# Mutating an antibody Fv against UPF0235 protein A2W00_00375

The target was UPF0235 protein A2W00_00375 from unclassified Candidatus Eisenbacteria.

Target sequence: MSARIAVRVHPGARRAGLQGWRDDGALRIAVAAPPEGGRANRALLELLSDVLGVRRSALTLVRGASARDKVVDVRGLEAAELRRRIAVALREQEGGASD

Starting Fv, numbered sequentially along each chain: VH: EVQLLESGPGLVKPSQTLSLTCTVSGGSIDSGTSLWSWIRQHPGKGLEWIGYISYSGSTYYNPSLKSRVAMSVDTSKNQFSLTLSSVTAADTAVYYCARMLLVFKRFPIWGQGTLVTVSS VL: DIQMTQSPSSLSASVGDRVTIACRASQSIRKRVNWYQQKPGKAPKLLIYAAEFLQSGVPSRFSGSGSGTDFTLTISSVRPEDFATYFCQQGYSRHLTFGQGTKVDIK

Predicted complex (target, then binder):
């Protein structure tokens, strides 16, 4: 029914995108939004919604609202499918012919 | 969540400029993960992508239409717009606005479409 | 630019049939194909993205497969609401292109 993903967020980045897995299993994610006022959190959830193909309302930030290390709950995907979609997105981001 | 609605004249005379506006509701146009696109469908035919624009105004257009197309964005009104100059009967189509996601360049959200007829 | 060629152009099916629609790209586009359903008078609806991922809210009877140049959309057991036209679209180049469409009619 749902799955959780640990993420490490880099706010204020020049470009938004997935940056790969850390050794501890967290997904590194850059967002262009600054950390202030919850803006980086909103950008993070929007990016994950887009990557995972789920509605924004299916995503809940369950840990780390004011920290770079966060946990996001994703409704509507099993853990294996969530990880598969992330893996495909990472490979296509690296090998894409255009923007 | 996000919803799109096209507006503009349904009839345009040959050689004039077609102008359409897409109003975005249920979300903000200033998304860093979206591009805002126009797509048209000629009668009895398939879909032709026209171009996209970012919330900051950066554009890329279909090369076959590039000389006649301009797009703009007005973030204060949560709208983006299309102009197509020097129209002919070949430009008669249903025009859709759509939200394009940067990841995999797909269109999960479309407007309802508006028919534009180019006729004397 | 990248041409997307669908086959067949049309087909007839009975409710419960397995329907398969093919899409071929003029060059390798890896997995960067998306599939849409369009009913008369309506905007296209995204079904499948990245060749194989089901968009949220789309029934599981729809599936996609393929990589490189050859891609398939499958409806495992057609329902009355599935009679529509289907389009593939490549998201590989900046110049986005669609296939010409496949009309699925009731037999």
């Amino acid at each position: 029914m749902s799955a959780r993903i640990a993420v490490r967020v880099h706010p204020g980045a020049r470009r938004a995108g997935l940056q790969g897995w850390r050794d501890d299993g967290a997904l590194r994610i850059a967002v262009a939004a600054p950390p202030e006022g919850g803006r980086a959190n909103r950008a993070l959830l929007e990016l994950l919604s887009d990557v995972l193909g789920v509605r924004r309302s299916a995503l809940t930030l369950v840990r780390g609202a004011s920290a770079r290390d966060k946990v996001v709950d994703v409704r509507g995907l099993e853990a294996a499918e969530l990880r598969r979609r992330i893996a495909v997105a990472l490979r296509e981001q690296e090998g894409g012919a255009s923007d | 969540e996000v919803q799109l609605l096209e507006s503009g004249p349904g009839l345009v005379k040959p050689s004039q400029t077609l102008s359409l506006t897409c109003t975005v509701s249920g979300g903000s146009i200033d998304s860093g993960t979206s591009l805002w696109s126009w797509i048209r469908q000629h009668p009895g035919k398939g879909l032709e992508w026209i171009g996209y624009i970012s919330y900051s105004g950066s554009t890329y257009y279909n090369p076959s239409l590039k000389s006649r197309v301009a797009m703009s964005v007005d973030t204060s009104k949560n709208q983006f717009s299309l102009t197509l100059s020097s129209v002919t009967a070949a430009d008669t189509a249903v025009y859709y606005c759509a939200r394009m996601l940067l990841v995999f360049k797909r269109f999960p959200i479309w407007g309802q479409g508006t028919l534009v007829t180019v006729s004397s | 630019d990248i041409q997307m060629t669908q086959s067949p152009s049309s087909l007839s099916a009975s409710v419960g049939d397995r329907v398969t629609i093919a899409c071929r790209a003029s060059q390798s586009i890896r997995k960067r194909v998306n599939w849409y359903q369009q009913k008369p008078g309506k905007a296209p609806k995204l079904l499948i993205y990245a060749a194989e991922f089901l968009q949220s809210g789309v029934p599981s009877r729809f599936s996609g497969s393929g990589s490189g140049t050859d891609f398939t959309l499958t409806i495992s057991s057609v329902r009355p609401e599935d009679f529509a036209t289907y389009f593939c679209q490549q998201g590989y180049s900046r110049h986005l292109t669609f296939g010409q469409g496949t009309k699925v009619d009731i037999k």

All structures and binding outcomes here are a computer model's predictions, not measurements.

## Light-chain S56L and Y92L

The first variant combined light-chain S56L and Y92L. Ser56 had shared a backbone hydrogen bond with target Gly53, while Tyr92 had rested against target Ala97 and bonded through its backbone to target Ser98.

Predicted affinity was about the same, and the starting design remained the incumbent. Leu56 lay against target Val54 and Arg55, Leu92 found no stable partner, and heavy-chain Thr33 lost its hydrogen bond to target Glu46. The new packing may have offset the losses.

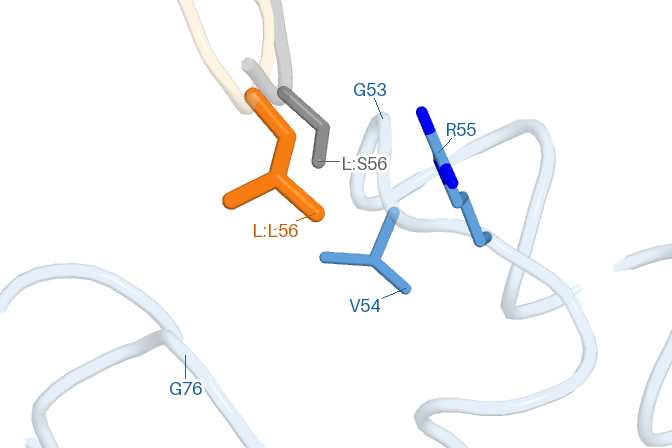
Light-chain S56L near target Gly53, Val54 and Arg55, with the old side chain gray, the new one orange and target residues blue. These views use one predicted model apiece and draw its polar contacts as dashes; only those that persist from model to model count as bonds in the text.

## Light-chain R94D

R94D reversed the charge of light-chain Arg94 in CDR-L3, which had lain against target Ser98 and formed a salt bridge with target Asp99.

Computed binding went down, and the mutation was dropped. The complex could not be modelled with confidence, but an aspartate facing Asp99 would probably turn attraction into repulsion.

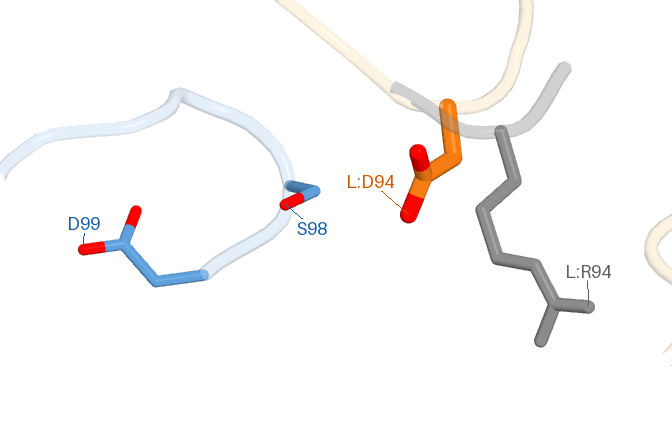
Light-chain R94D with target Ser98 and Asp99.

## Heavy-chain K105N

Heavy-chain Lys105 in CDR-H3 had engaged the same end of the target, hydrogen bonding to Ser98 and pairing with Asp99. K105N made it shorter and neutral.

The variant was predicted to bind more weakly and was set aside. It gave no reliable structure, though asparagine presumably lacked both the reach and the charge to hold Asp99.

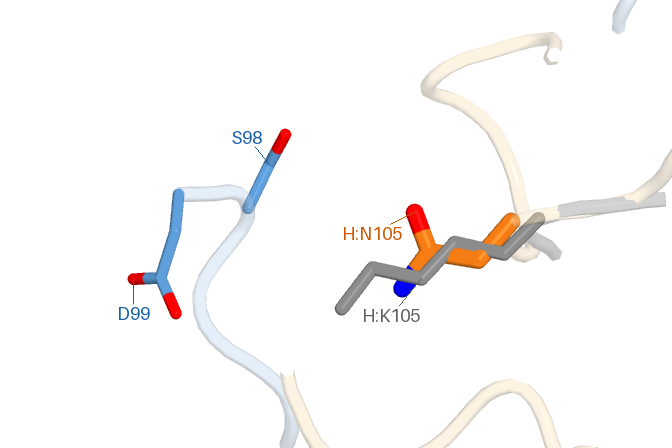
Heavy-chain K105N with target Ser98 and Asp99.

## Light-chain L54F and Y92R

This variant paired light-chain L54F with Y92R. The Leu54 backbone had hydrogen bonded to target Arg85, and Tyr92 had contacted target Ala97 and Ser98.

The modelled interface was about as good as before, so the incumbent stayed. Phe54 only grazed target Gly53 and Arg85, and Arg92 only brushed target Gly96 and Asp99. The added positive charge formed no steady salt bridge, which may be why the pair brought no gain.

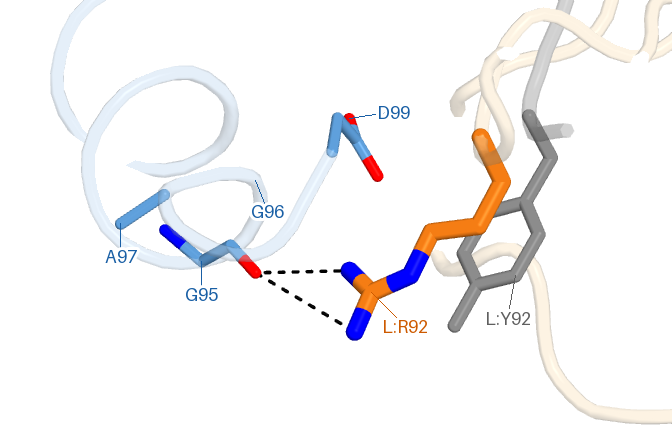
Light-chain Y92R near target Gly96, Ala97 and Asp99.

## Light-chain Y49L and L54S

Light-chain Y49L came together with L54S. Tyr49, a framework residue, had hydrogen bonded to the target backbone at Val51, Leu52 and Gly53, and also to target Arg85, the partner of the Leu54 backbone.

Predicted affinity was lower, and neither mutation was kept. The binding geometry was uncertain. Leucine cannot replace the hydrogen bonds of a tyrosine hydroxyl, which offers one explanation, but the two mutations were not tested separately.

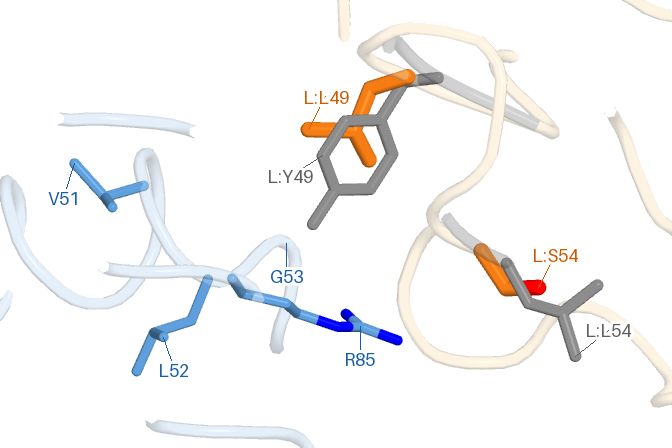
Light-chain Y49L and L54S with target Val51, Leu52, Gly53 and Arg85.

## Light-chain K31I

Light-chain Lys31 in CDR-L1 had made only glancing contact with target Glu92. K31I replaced it with a branched hydrophobic residue.

Computed binding went up sharply, and this variant became the incumbent. Ile31 settled against Glu92 on a target helix, although light-chain Tyr92 lost its backbone bond to target Ser98. A lysine near a glutamate looks favorable, but this one had formed no salt bridge. The stiffer isoleucine probably offered a better surface to the nonpolar part of Glu92.

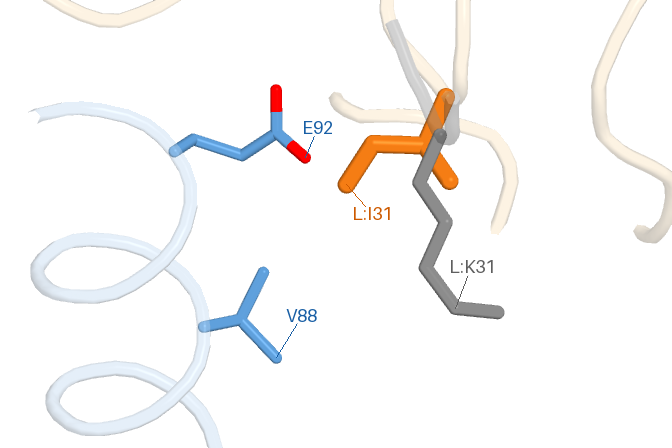
Light-chain K31I beside target Val88 and Glu92.

## Light-chain S56A

With K31I in place, S56A removed the hydroxyl of light-chain Ser56 in CDR-L2. The serine had bonded backbone to backbone with target Gly53 and leaned on target Val54.

Predicted affinity was essentially unchanged, and the serine was retained. Ala56 preserved both contacts, though light-chain Gln55 lost its contact with Gly53. As with the earlier leucine, side-chain identity seemed to matter little here.

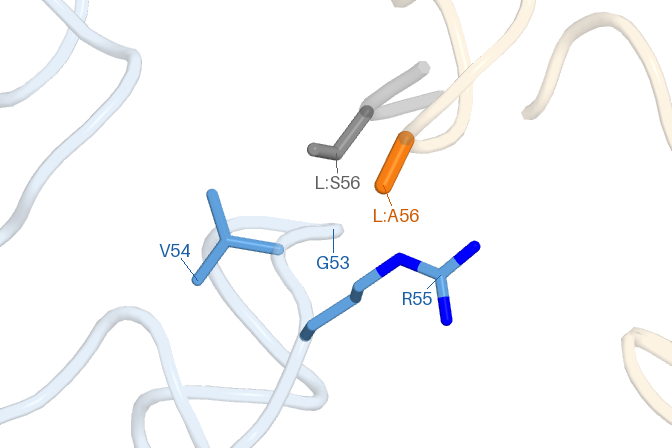
Light-chain S56A with target Gly53, Val54 and Arg55.

## Light-chain R30I

R30I put isoleucine in place of light-chain Arg30, which had formed a salt bridge from CDR-L1 to target Glu92.

The variant was predicted to bind far more weakly and was discarded. No dependable arrangement of the complex emerged. Unlike the lysine formerly next door, Arg30 had been using its charge, and losing that pairing was the likely cost.

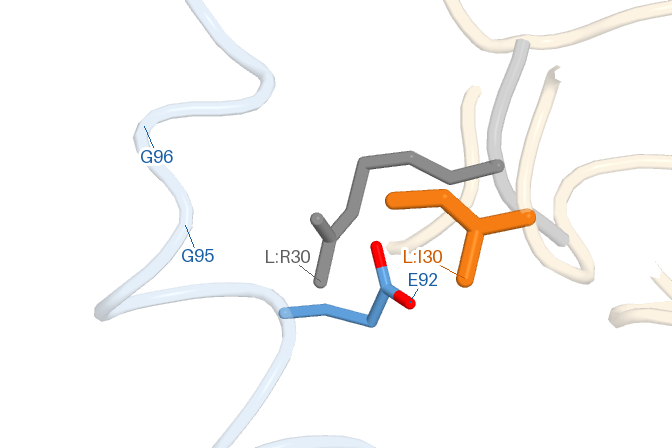
Light-chain R30I near target Glu92, Gly95 and Gly96.

## Light-chain F53L and Y92F

Light-chain F53L and Y92F changed two aromatic residues. Phe53 had lain across Arg84, Arg85 and Val88 on a target helix, whereas Tyr92 had no persistent contact in this incumbent.

Computed binding held about level, and the pair was not adopted. Leu53 kept only the contact with target Arg85, while Phe92 met target Ala97. Either the loss and gain cancelled or neither mattered much.

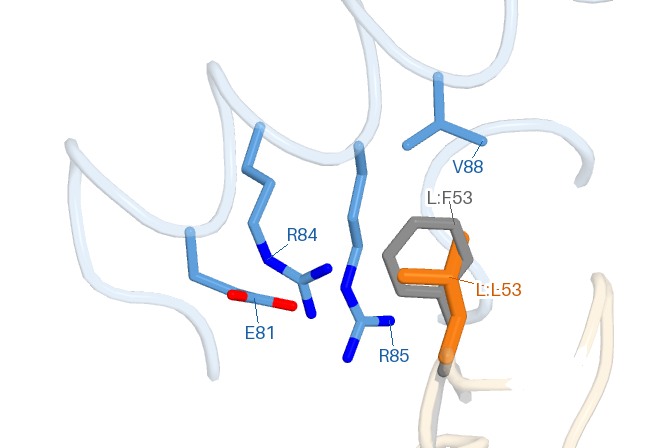
Light-chain F53L beside target Arg84, Arg85 and Val88.

## Light-chain R32I

Light-chain Arg32 had held target Glu92 through a salt bridge, a hydrogen bond to its backbone and close packing. R32I substituted isoleucine.

The modelled interface deteriorated severely, so the arginine stayed. Ile32 still touched Glu92, but the polar interactions were gone, as was the contact between light-chain Gln55 and target Gly53. Packing alone apparently could not replace the guanidinium group here.

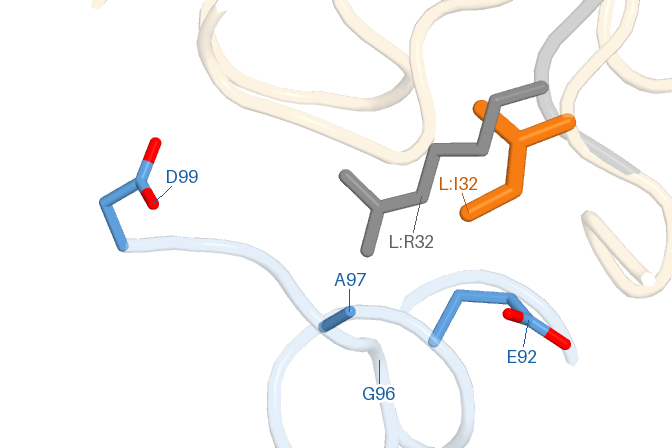
Light-chain R32I with target Glu92, Gly96, Ala97 and Asp99.

## Light-chain Y49H and Y92L

This variant carried light-chain Y49H and Y92L. Tyr49 had sat against target Gly53 and hydrogen bonded to the target backbone from Val51 to Gly53, while Tyr92 lacked a steady partner.

Predicted affinity was lower, and the incumbent stood. His49 only skimmed that stretch, Leu92 remained unengaged, and light-chain Gln55 lost touch with Gly53. Since Y92L had appeared earlier in a neutral variant, the likelier cause was histidine falling short of the tyrosine hydroxyl's reach.

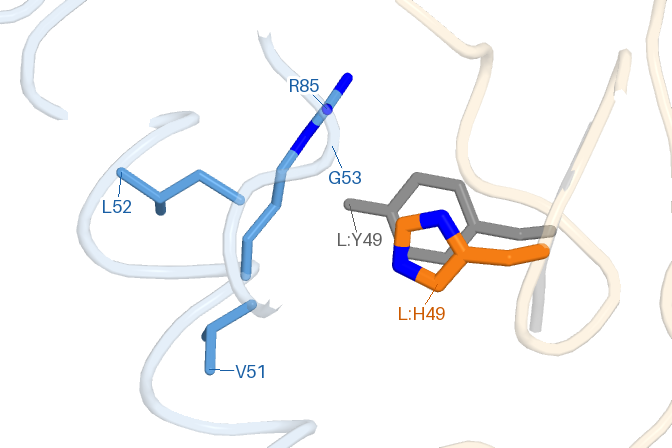
Light-chain Y49H with target Val51, Leu52, Gly53 and Arg85.

## Light-chain Q55R

Light-chain Gln55 in CDR-L2 had rested against Gly53 in a target loop. Q55R introduced a longer, positively charged side chain.

Computed binding went down, and the glutamine was kept. Arg55 made only marginal contact with Gly53. It may have fitted poorly against the loop, or its charge may have been unwelcome in a region that included target Arg55 and Arg85.

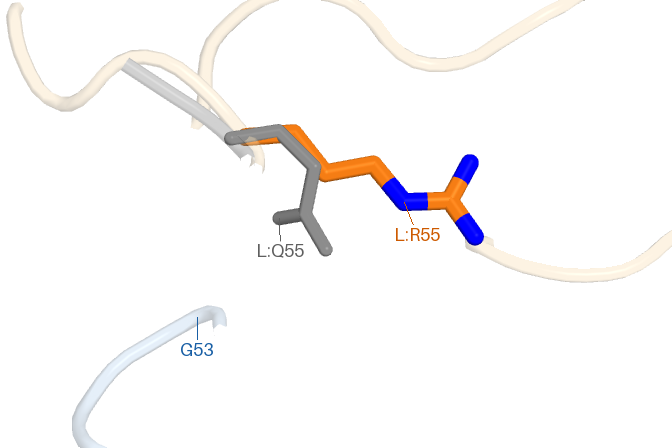
Light-chain Q55R beside target Gly53.

## Heavy-chain T33N

Heavy-chain Thr33 in CDR-H1 had hydrogen bonded to Glu46 on a target helix. T33N exchanged it for another small polar residue.

The variant was predicted to bind about as tightly as the incumbent and was not carried forward. Asn33 sat loosely near target Ala43, Glu46, Leu47 and Asp50. Meanwhile, heavy-chain Lys105 gained a bond to the backbone of target Ser98, and light-chain Arg32 reached target Ala97, possibly compensating.

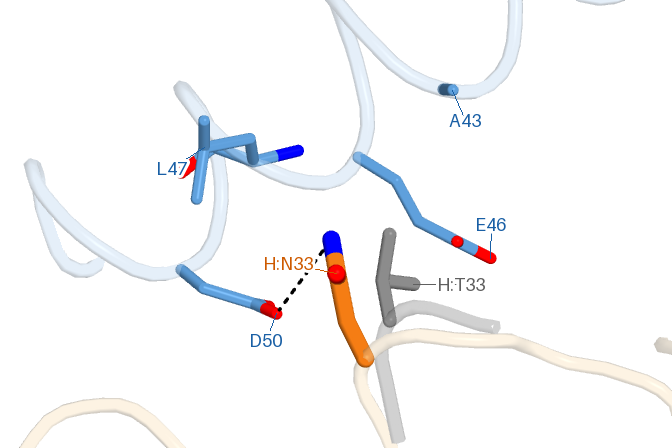
Heavy-chain T33N with target Ala43, Glu46, Leu47 and Asp50.

## Heavy-chain M100L and L101T

Heavy-chain M100L and L101T altered neighbors in CDR-H3. Met100 had made no lasting contact with the target, and Leu101 had lain against target Asp50.

Predicted affinity was much higher, and both mutations joined K31I in the new incumbent. Leu100 still had no stable target partner, and Thr101 still met Asp50. Elsewhere, heavy-chain Thr33 gained packing with target Ala43, as did light-chain Arg30 with target Glu92. Light-chain Ser56 traded its contact with target Val54 for a hydrogen bond to the backbone of target Arg55.

A small polar threonine may suit a carboxylate better than leucine does, or the pair may have reseated the loop. The local contacts did not explain so large a gain, and neither mutation could be credited alone.

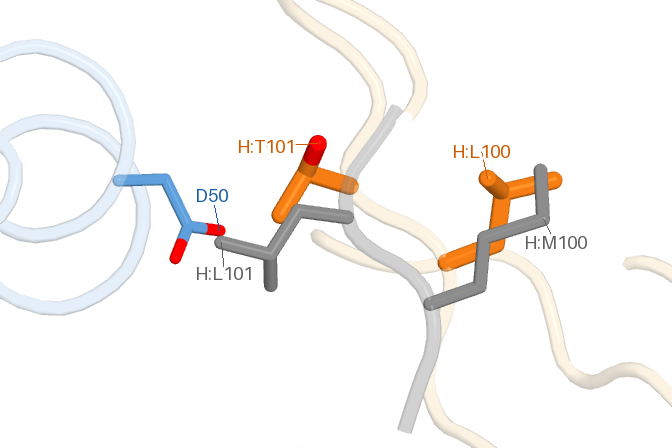
Heavy-chain M100L and L101T with target Asp50.

## Heavy-chain Y52F and light-chain Y92I

Heavy-chain Y52F was combined with light-chain Y92I. Tyr52 in CDR-H2 had scarcely reached target Asp99, and Tyr92 was again resting on target Ala97.

Computed binding hardly moved, so the incumbent was retained. Phe52 had no consistent contact, Ile92 only brushed Asp99, and light-chain Arg94 lost its packing against that aspartate. Both tyrosines seemed peripheral to the interface.

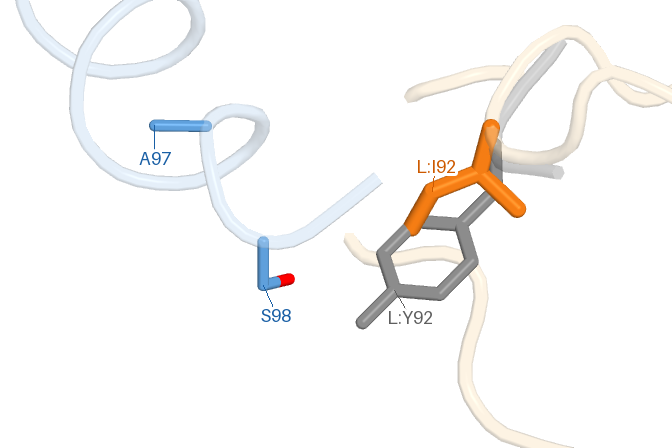
Light-chain Y92I near target Ala97 and Ser98.

## The final design and what the predictions favored

The best design carried light-chain K31I with heavy-chain M100L and L101T, and its predicted interface was a confident one. It was expected to bind far more tightly than the starting Fv.

Final sequence: VH: EVQLLESGPGLVKPSQTLSLTCTVSGGSIDSGTSLWSWIRQHPGKGLEWIGYISYSGSTYYNPSLKSRVAMSVDTSKNQFSLTLSSVTAADTAVYYCARLTLVFKRFPIWGQGTLVTVSS VL: DIQMTQSPSSLSASVGDRVTIACRASQSIRIRVNWYQQKPGKAPKLLIYAAEFLQSGVPSRFSGSGSGTDFTLTISSVRPEDFATYFCQQGYSRHLTFGQGTKVDIK

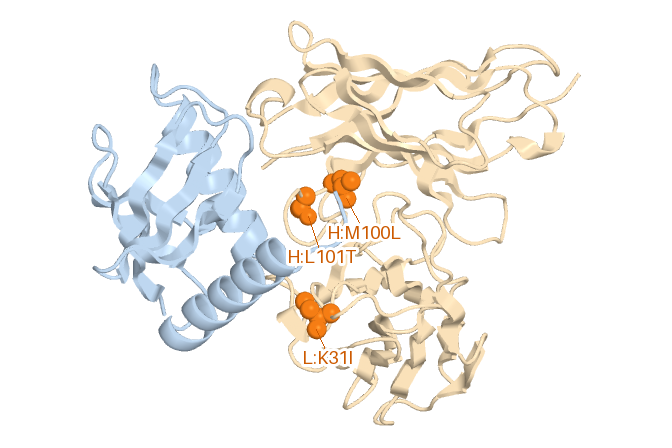
The final complex, with the target pale blue, the binder pale orange and the side chains that differ from the start as orange spheres.

The predictions favored a CDR-L1 that gripped target Glu92 with arginines at light-chain positions 30 and 32 and a hydrophobic isoleucine between them. Isoleucine in place of either arginine was very costly. Near target Asp50, they favored heavy-chain Leu100 and Thr101 as a pair, beside the salt bridge from heavy-chain Arg99. Heavy-chain Val103 and Phe104 supplied hydrophobic contacts around target Val51 and Val88, but were never varied.

Along target Val51 to Gly53, the preferred light-chain residues were a hydrogen-bonding Tyr49, though it was only changed in double mutants, and a neutral Gln55 rather than arginine. Near the target's terminal Asp99, long basic side chains were favored at heavy-chain 105 and light-chain 94. Light-chain positions 53, 56 and 92 and heavy-chain positions 33 and 52 appeared more permissive. The changes to avoid, by these predictions, were those that removed or reversed a charge already in a salt bridge, or shortened the side chain with which light-chain Tyr49 reached the target backbone.